Redesigning a minibinder against human tubulin-specific chaperone C

The starting design is a 73-residue minibinder of strands, loops and a helix. It has no reliably predicted position on its target, the C-CAP/cofactor C-like domain of human tubulin-specific chaperone C. All structures and outcomes here are computed, not measured, and real binding may differ.

Target sequence: PKKAEGDLGPSWVCGFSNLESQVLEKRASELHQRDVLLTELSNCTVRLYGNPNTLRLTKAHSCKLLCGPVSTSVFLEDCSDCVLAVACQQLRIHSTKDTRIFLQVTSRAIVEDCSGIQFAPYTWSYPEIDKDFESSGLDRSKNNWNDVDDFNW

Starting design: QLEIKAKIKYDKNGRPSKIRVSYYYDASSEDDDDDELSFPRGQMIRLVKVEPGEDAEELKRELVEEAEREARR

The two are predicted to dock like this:
């Protein structure tokens, strides 16, 4: 199959976009080592039962996101009034407010241009979560959820 | 038992730019209508931006009072 020249949409992205007041989920076969984009969501609950490679959440308002362990990075931008459970190597948060994050992270989280961000340890669980953590390569014995890099404030 | 720490951070021009509030509590978990996430025990951290023209000391006081209410005993 051949795509038109110049069609450079997000490479190999799975996720949800432009939805309001939905309860959404994805399972491990959809998520394994995929790059996930969640964008333009309002009043949604999203449950991702698996091990993505990356996760980007942008323009999410009044949402709850529960995500299995992410192998590399999570990026949050332009979000507000959210509750998130994320586990990853690197977390970066930009232009986000009034959001509570239940976090497992290897490196210090990077926060820029945010207000009202609250951190607590990652507590989400589901039957396959131990297998997904094993697949992710994350070290569950060390959690730097409270070691936040607050430069560019 | 509740210990709340709040610190005003300043930018390179000496103006207040953000407030970091951390508090430590030892409370039993409460069922807050979300059984998928346990309310944590231990340290929580809140980061709040100080907007131009805001009174940083007053904002800090408000944030400490809010943290006291959230810590519920």
């Amino acid at each position: 199959p051949k795509k038109a020249e110049g069609d450079l949409g997000p490479s190999w992205v799975c996720g949800f976009s432009n939805l309001e007041s939905q309860v959404l989920e994805k399972r491990a076969s959809e998520l394994h080592q995929r790059d996930v984009l969640l964008t333009e969501l309002s009043n949604c609950t999203v449950r991702l039962y698996g091990n993505p490679n990356t996760l980007r959440l942008t323009k999410a308002h009044s949402c709850k996101l529960l995500c299995g362990p992410v192998s590399t990075s999570v990026f949050l931008e332009d979000c507000s009034d959210c509750v998130l459970a994320v586990a990853c190597q690197q977390l970066r948060i930009h232009s986000t407010k009034d959001t509570r994050i239940f976090l497992q992270v290897t490196s210090r989280a990077i926060v820029e241009d945010c207000s009202g961000i609250q951190f607590a340890p990652y507590t989400w669980s589901y039957p396959e979560i131990d297998k997904d953590f094993e697949s992710s390569g994350l070290d569950r014995s060390k959690n730097n959820w409270n070691d936040v890099d607050d430069f560019n404030w | 038992q509740l210990e709340i720490k709040a610190k005003i951070k300043y930018d390179k021009n000496g103006r207040p730019s953000k407030i970091r509030v951390s508090y430590y509590y030892d409370a039993s978990s409460e069922d807050d209508d979300d059984d998928e996430l346990s309310f944590p025990r231990g340290q929580m951290i809140r980061l709040v931006k100080v907007e131009p023209g805001e009174d940083a000391e007053e904002l800090k006081r408000e944030l400490v009072e809010e943290a006291e209410r959230e810590a519920r005993r």

Each design is made from the baseline, the best design so far. Substitutions are always in the binder, and target residues are marked as such.

1. Up, down or flat: where does predicted binding go after Lys18→Val, Val48→Leu and Glu70→Ser? Result: Flat, so the baseline stays. These positions lie in strand 2, strand 3 and the helix, respectively. Neither design docks convincingly, leaving no dependable contacts to compare.

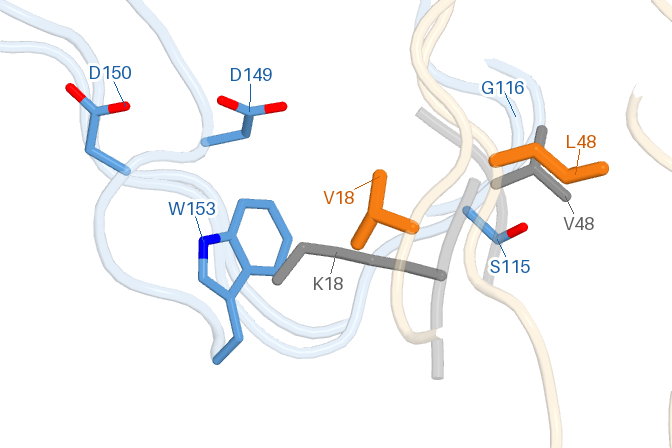
Lys18→Val and Val48→Leu, with old side chains gray, new ones orange, and target residues including Ser115, Asp150 and Trp153 blue. These views use one predicted model apiece and draw its polar contacts as dashes; the description keeps to bonds found in a majority of the models.

2. What do Ile45→Met, Leu47→Met and Val48→Ser do to binding? Result: It is predicted to weaken. Strand 3 trades branched hydrophobic side chains for flexible or polar ones, but without a settled pose the cause is unclear.

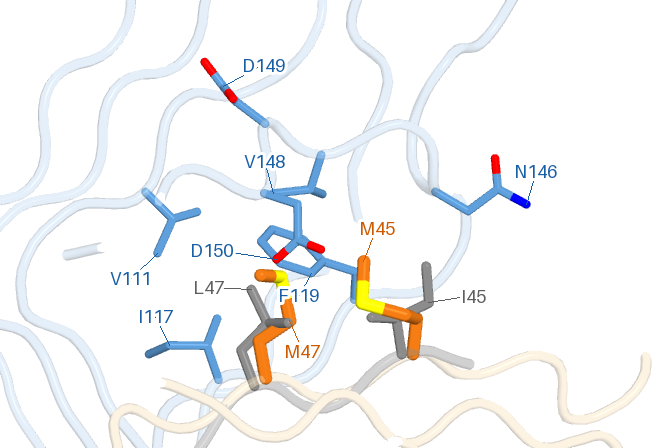
Leu47→Met and Ile45→Met with target Ile117, Phe119 and Val148.

3. Is the design with Arg20→Trp and Ile45→Thr a stronger binder? Result: No, it is predicted to be weaker. Strand 2 loses a charge and strand 3 becomes more polar, though no trustworthy contacts link either change to the decline.

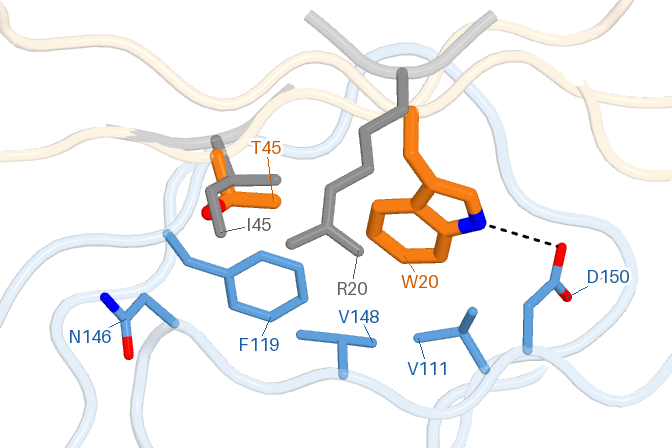
Ile45→Thr and Arg20→Trp with target Phe119, Asn146 and Asp150.

4. Do Phe39→Trp and Lys49→Trp tend to improve or spoil binding? Result: They probably spoil predicted binding. Larger rings enter a loop and strand 3, and the placement remains too uncertain to suggest a reason.

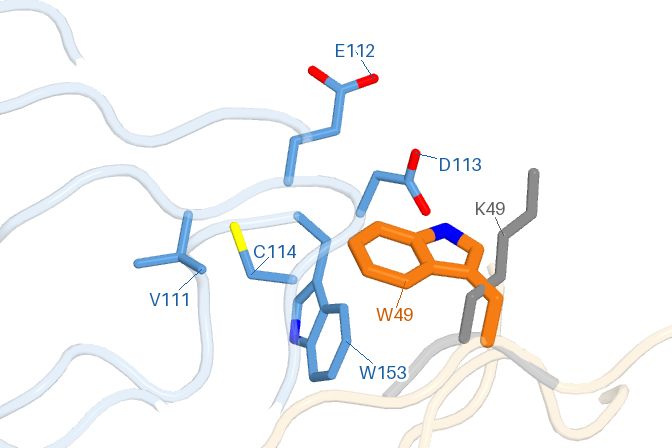
Lys49→Trp with target Glu112, Asp113 and Trp153, the old binder overlaid on the new pose.

5. Were the binder to carry Ile4→Leu and Met44→Leu, how would it fare? Result: It is predicted to match the baseline, which remains the starting design. Both substitutions, in a loop and strand 3, keep hydrophobic character, and docking stays unresolved.

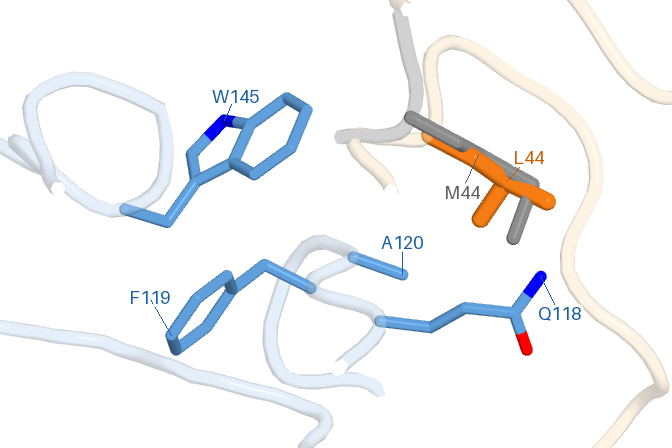
Met44→Leu with target Gln118, Ala120 and Trp145.

6. Does predicted binding go up, go down or stay flat after Ser17→Ala, Lys18→Ser and Gln43→Pro? Result: Slightly up, and this becomes the baseline. A credible pose appears. In strand 2, Ala17 grazes target Trp153 and Ser18 rests against it, while Pro43 in strand 3 lies against target Trp145. Proline rings often pack well with aromatics, which may help, but no substitution is tested alone.

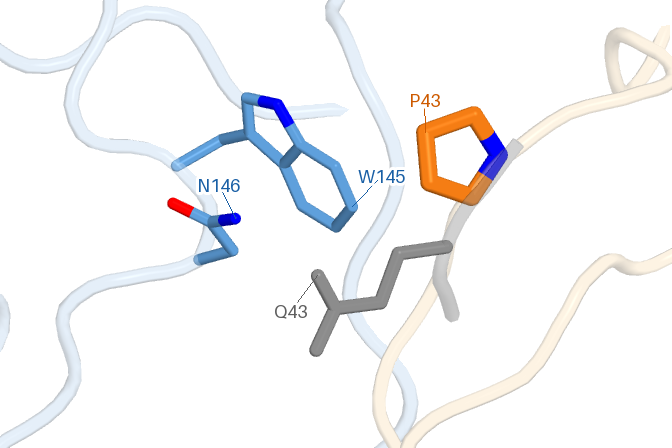
Gln43→Pro with target Trp145 and Asn146.

7. What consequence do Phe39→Trp, Met44→Val and Leu47→Trp have? Result: Predicted binding is about the same, and the baseline stays. Beforehand, Phe39 touches target Phe102 and Ala120, and Met44 touches target Gln118. Leu47 meets target Trp153 and forms backbone hydrogen bonds with target Gly116 and Ile117. Afterward the pose is uncertain, so contacts cannot explain the tie.

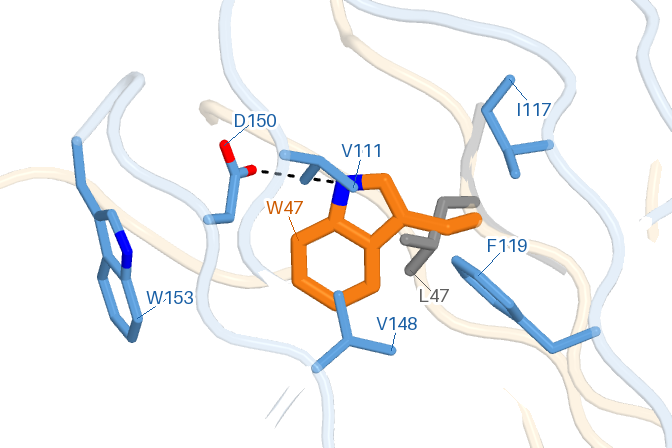
Leu47→Trp with target Ile117, Phe119, Val148 and Trp153.

8. Do Met44→Trp, Val48→Lys and Lys49→His make a stronger binder? Result: No, the prediction is for a weaker one. In the baseline, Met44 leans on target Gln118, Val48 skims the surface, and Lys49 forms a salt bridge with target Asp113. The new design has no clear placement, perhaps because added bulk and relocated charge disturb strand 3.

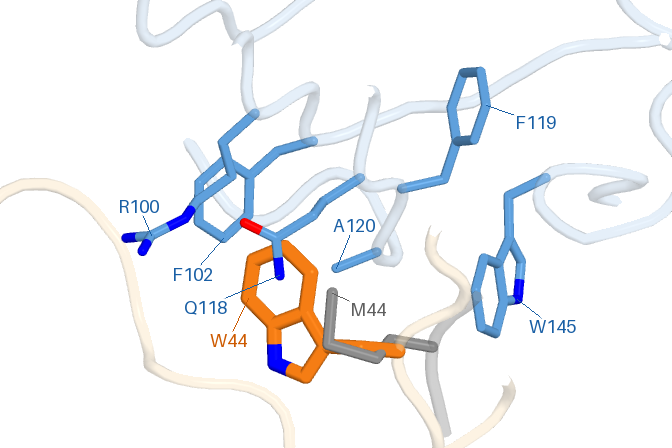
Met44→Trp with target Arg100, Phe102, Gln118 and Ala120.

9. Are Ser38→Ala and Arg46→Thr likely to improve or spoil binding? Result: They greatly improve predicted binding and are carried forward. Loop position 38 gives up a backbone hydrogen bond to target Thr123. Where Arg46 only packs against target Gln118, Thr46 also hydrogen-bonds to it. Ile45 gains contact with target Trp145, and Leu47 with target Phe119. Threonine suits strands and may seat this one better, although Ala38 could share the credit.

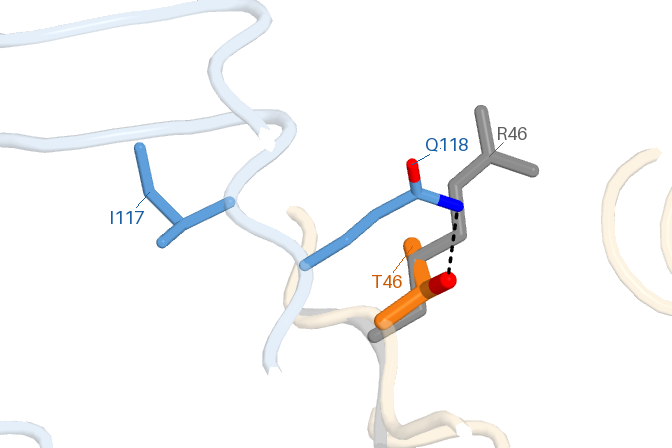
Arg46→Thr with target Ile117 and Gln118.

10. How would a binder carrying Pro43→Met, Leu47→Thr and Glu70→Asp fare? Result: It is predicted to do worse than the baseline. The pose shifts. Position 43 leaves target Pro121 and Trp145 for target Phe119 and Asn146. Thr47 bonds to the backbone of target Val111, Asp113 and Cys114, abandoning leucine's strand pairing and hydrophobic packing. The shorter Asp70 loses the salt bridge to target Arg100. Any of these losses could matter.

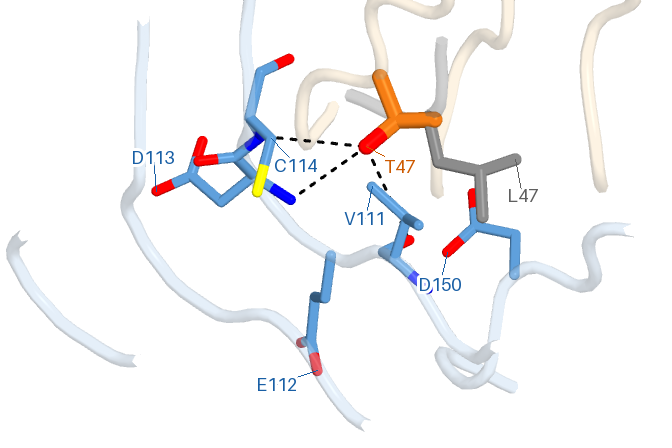
Leu47→Thr with target Val111, Asp113 and Cys114, the old binder overlaid on the new pose.

11. Up, down or flat: what is predicted for Thr46→Arg, Leu47→Ile and Glu58→Ala? Result: Down. Arg46 lacks threonine's hydrogen bond to target Gln118, and Ile47 keeps the backbone pairing but loses target Phe119. Helix position 58 has no steady contact either way, while Glu70 loses its salt bridge. This suggests that side-chain fit matters even when the strands stay paired.

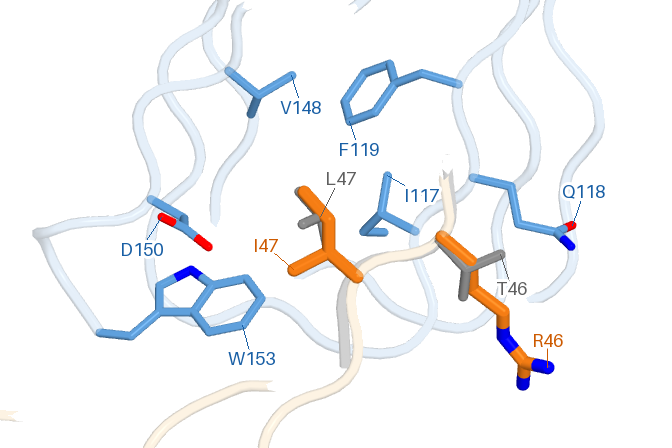
Leu47→Ile and Thr46→Arg with target Gln118, Phe119 and Val148.

12. What effect do Lys9→Phe, Ser22→Asp and Glu62→Arg have on binding? Result: It is predicted to strengthen, giving a new baseline. Position 9 in strand 1 loses its salt bridge to target Asp150, and neither Phe9, Asp22 in strand 2 nor Arg62 in the helix steadily touches the target. Ser18 gains target Phe151, while Phe39 loses target Thr123. These contacts do not readily explain the gain.

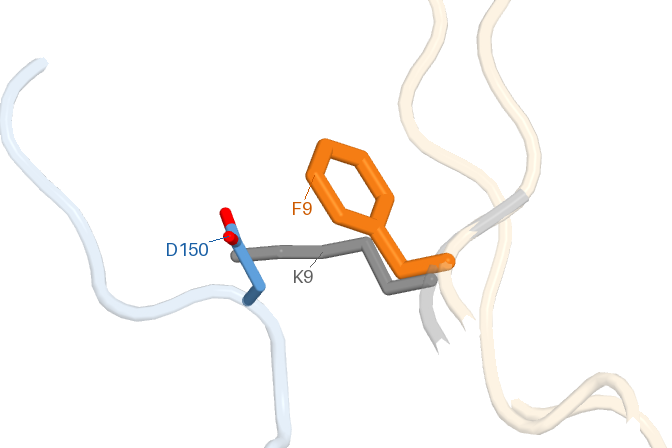
Lys9→Phe with target Asp150.

13. Is the design with Ile4→Pro, Tyr25→Phe and Asp33→Ala a stronger binder? Result: No, it is expected to bind about as well, and the baseline stays. Loop positions 4 and 33 make no lasting contact. Phe25 in strand 2 packs against target Arg100, which tyrosine only brushes, but Ser18 and Leu47 lose target Phe151. Gains and losses may cancel.

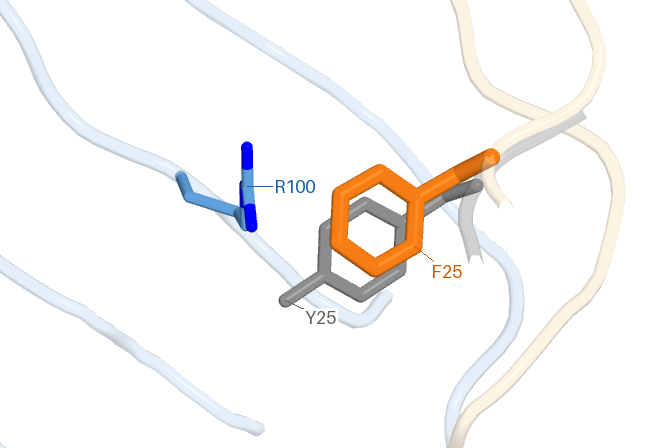
Tyr25→Phe with target Arg100.

14. Would Tyr23→Gln, Pro43→Phe and Thr46→Asn improve or spoil binding? Result: They are predicted to spoil it severely. Position 23 in strand 2 and position 46 both lose hydrogen bonds to target Gln118. Phe43 keeps target Trp145 but not Pro121, and Met44 parts from target Arg100 and Ala120. Polarity alone seems insufficient around target Gln118, though removing the proline may also contribute.

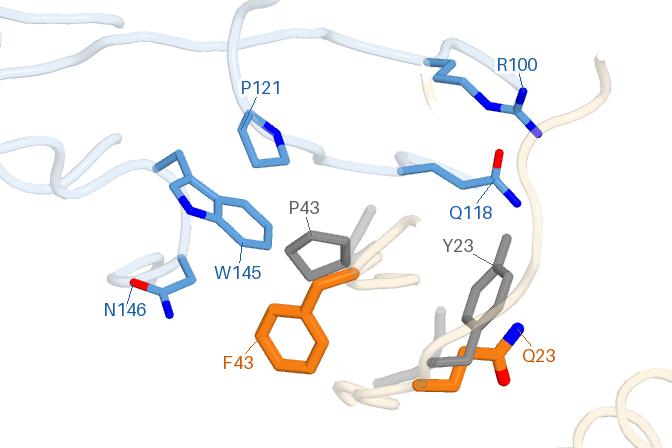
Pro43→Phe and Tyr23→Gln with target Gln118, Pro121 and Trp145.

15. Were the binder to carry Phe9→Lys, Tyr25→Asn and Glu65→Arg, how would it compare? Result: It is predicted to fall below the baseline. The restored Lys9 lies against target Trp153 without regaining its salt bridge. Asn25 loses tyrosine's light touch on target Arg100, and helix position 65 still has no steady partner. Ser18 and Leu47 lose target Phe151, but that also happens in design 13 without a penalty, so the cause is uncertain.

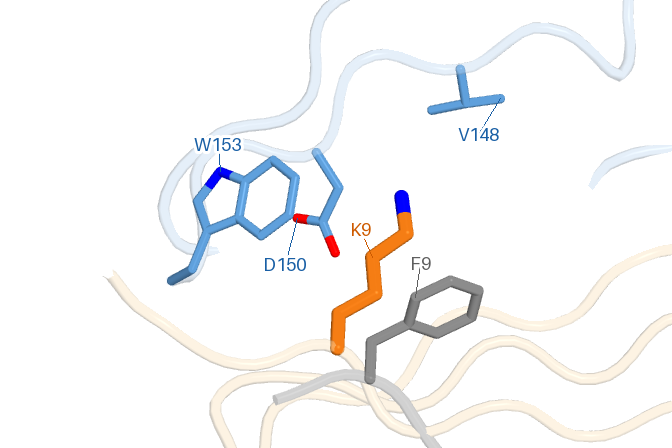
Phe9→Lys with target Val148, Asp150 and Trp153.

16. Is predicted binding up, down or flat after Glu36→Trp and Met44→Ile? Result: Flat, and the baseline stays. Loop position 36 trades a salt bridge with target Arg47 for hydrophobic contact with target Leu66, Val83 and Phe102. Ile44 keeps methionine's partners. Asp32 gains a salt bridge to target Lys64 as Lys49 loses its own to target Asp113, so the exchanges plausibly balance.

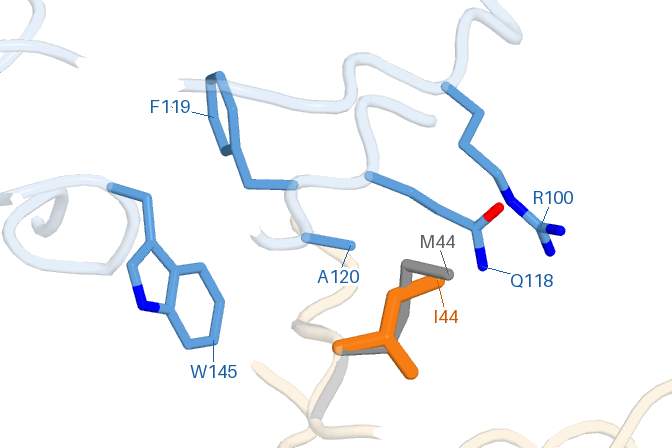
Met44→Ile with target Arg100, Gln118 and Ala120.

The best overall is design 12, predicted to bind far better than the start, with moderate confidence in its interface. It carries Lys9→Phe, Ser17→Ala, Lys18→Ser, Ser22→Asp, Ser38→Ala, Gln43→Pro, Arg46→Thr and Glu62→Arg.

Final design: QLEIKAKIFYDKNGRPASIRVDYYYDASSEDDDDDELAFPRGPMITLVKVEPGEDAEELKRRLVEEAEREARR

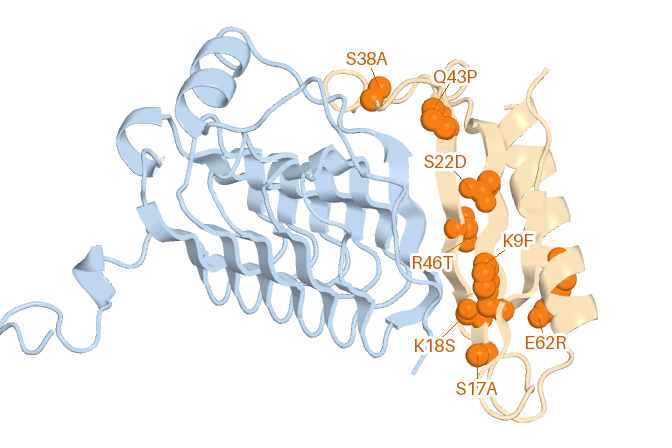
The final complex, with the target pale blue, the binder pale orange, and side chains that differ from the start as orange spheres.

The predictions favor a binder whose strand 3 pairs with the target's backbone, through Ile45 at target Phe119 and Leu47 at target Gly116 and Ile117. Hydrophobic side chains at 45 and 47 cover target Phe119, Trp145, Val148 and Phe151. A compact proline at 43 fits against target Pro121 and Trp145, while the hydroxyl-bearing Thr46 and Tyr23 hydrogen-bond to target Gln118. Position 44 appears to accept a medium-sized hydrophobic residue such as methionine or isoleucine.

Around this strand, the small Ser18 meets target Phe151, and the aromatic Phe39 covers target Val83 and Phe102. Binder Asp34, Glu36, Lys49 and Glu70 complement the charges of target Lys64, Arg47, Asp113 and Arg100, respectively, although some of these bridges seem exchangeable.

The predictions argue against polar residues at 45 or 47, replacing Pro43, Leu47 or Lys49, and giving up the hydrogen bonds to target Gln118. Because every design changes several positions together, each preference remains an inference.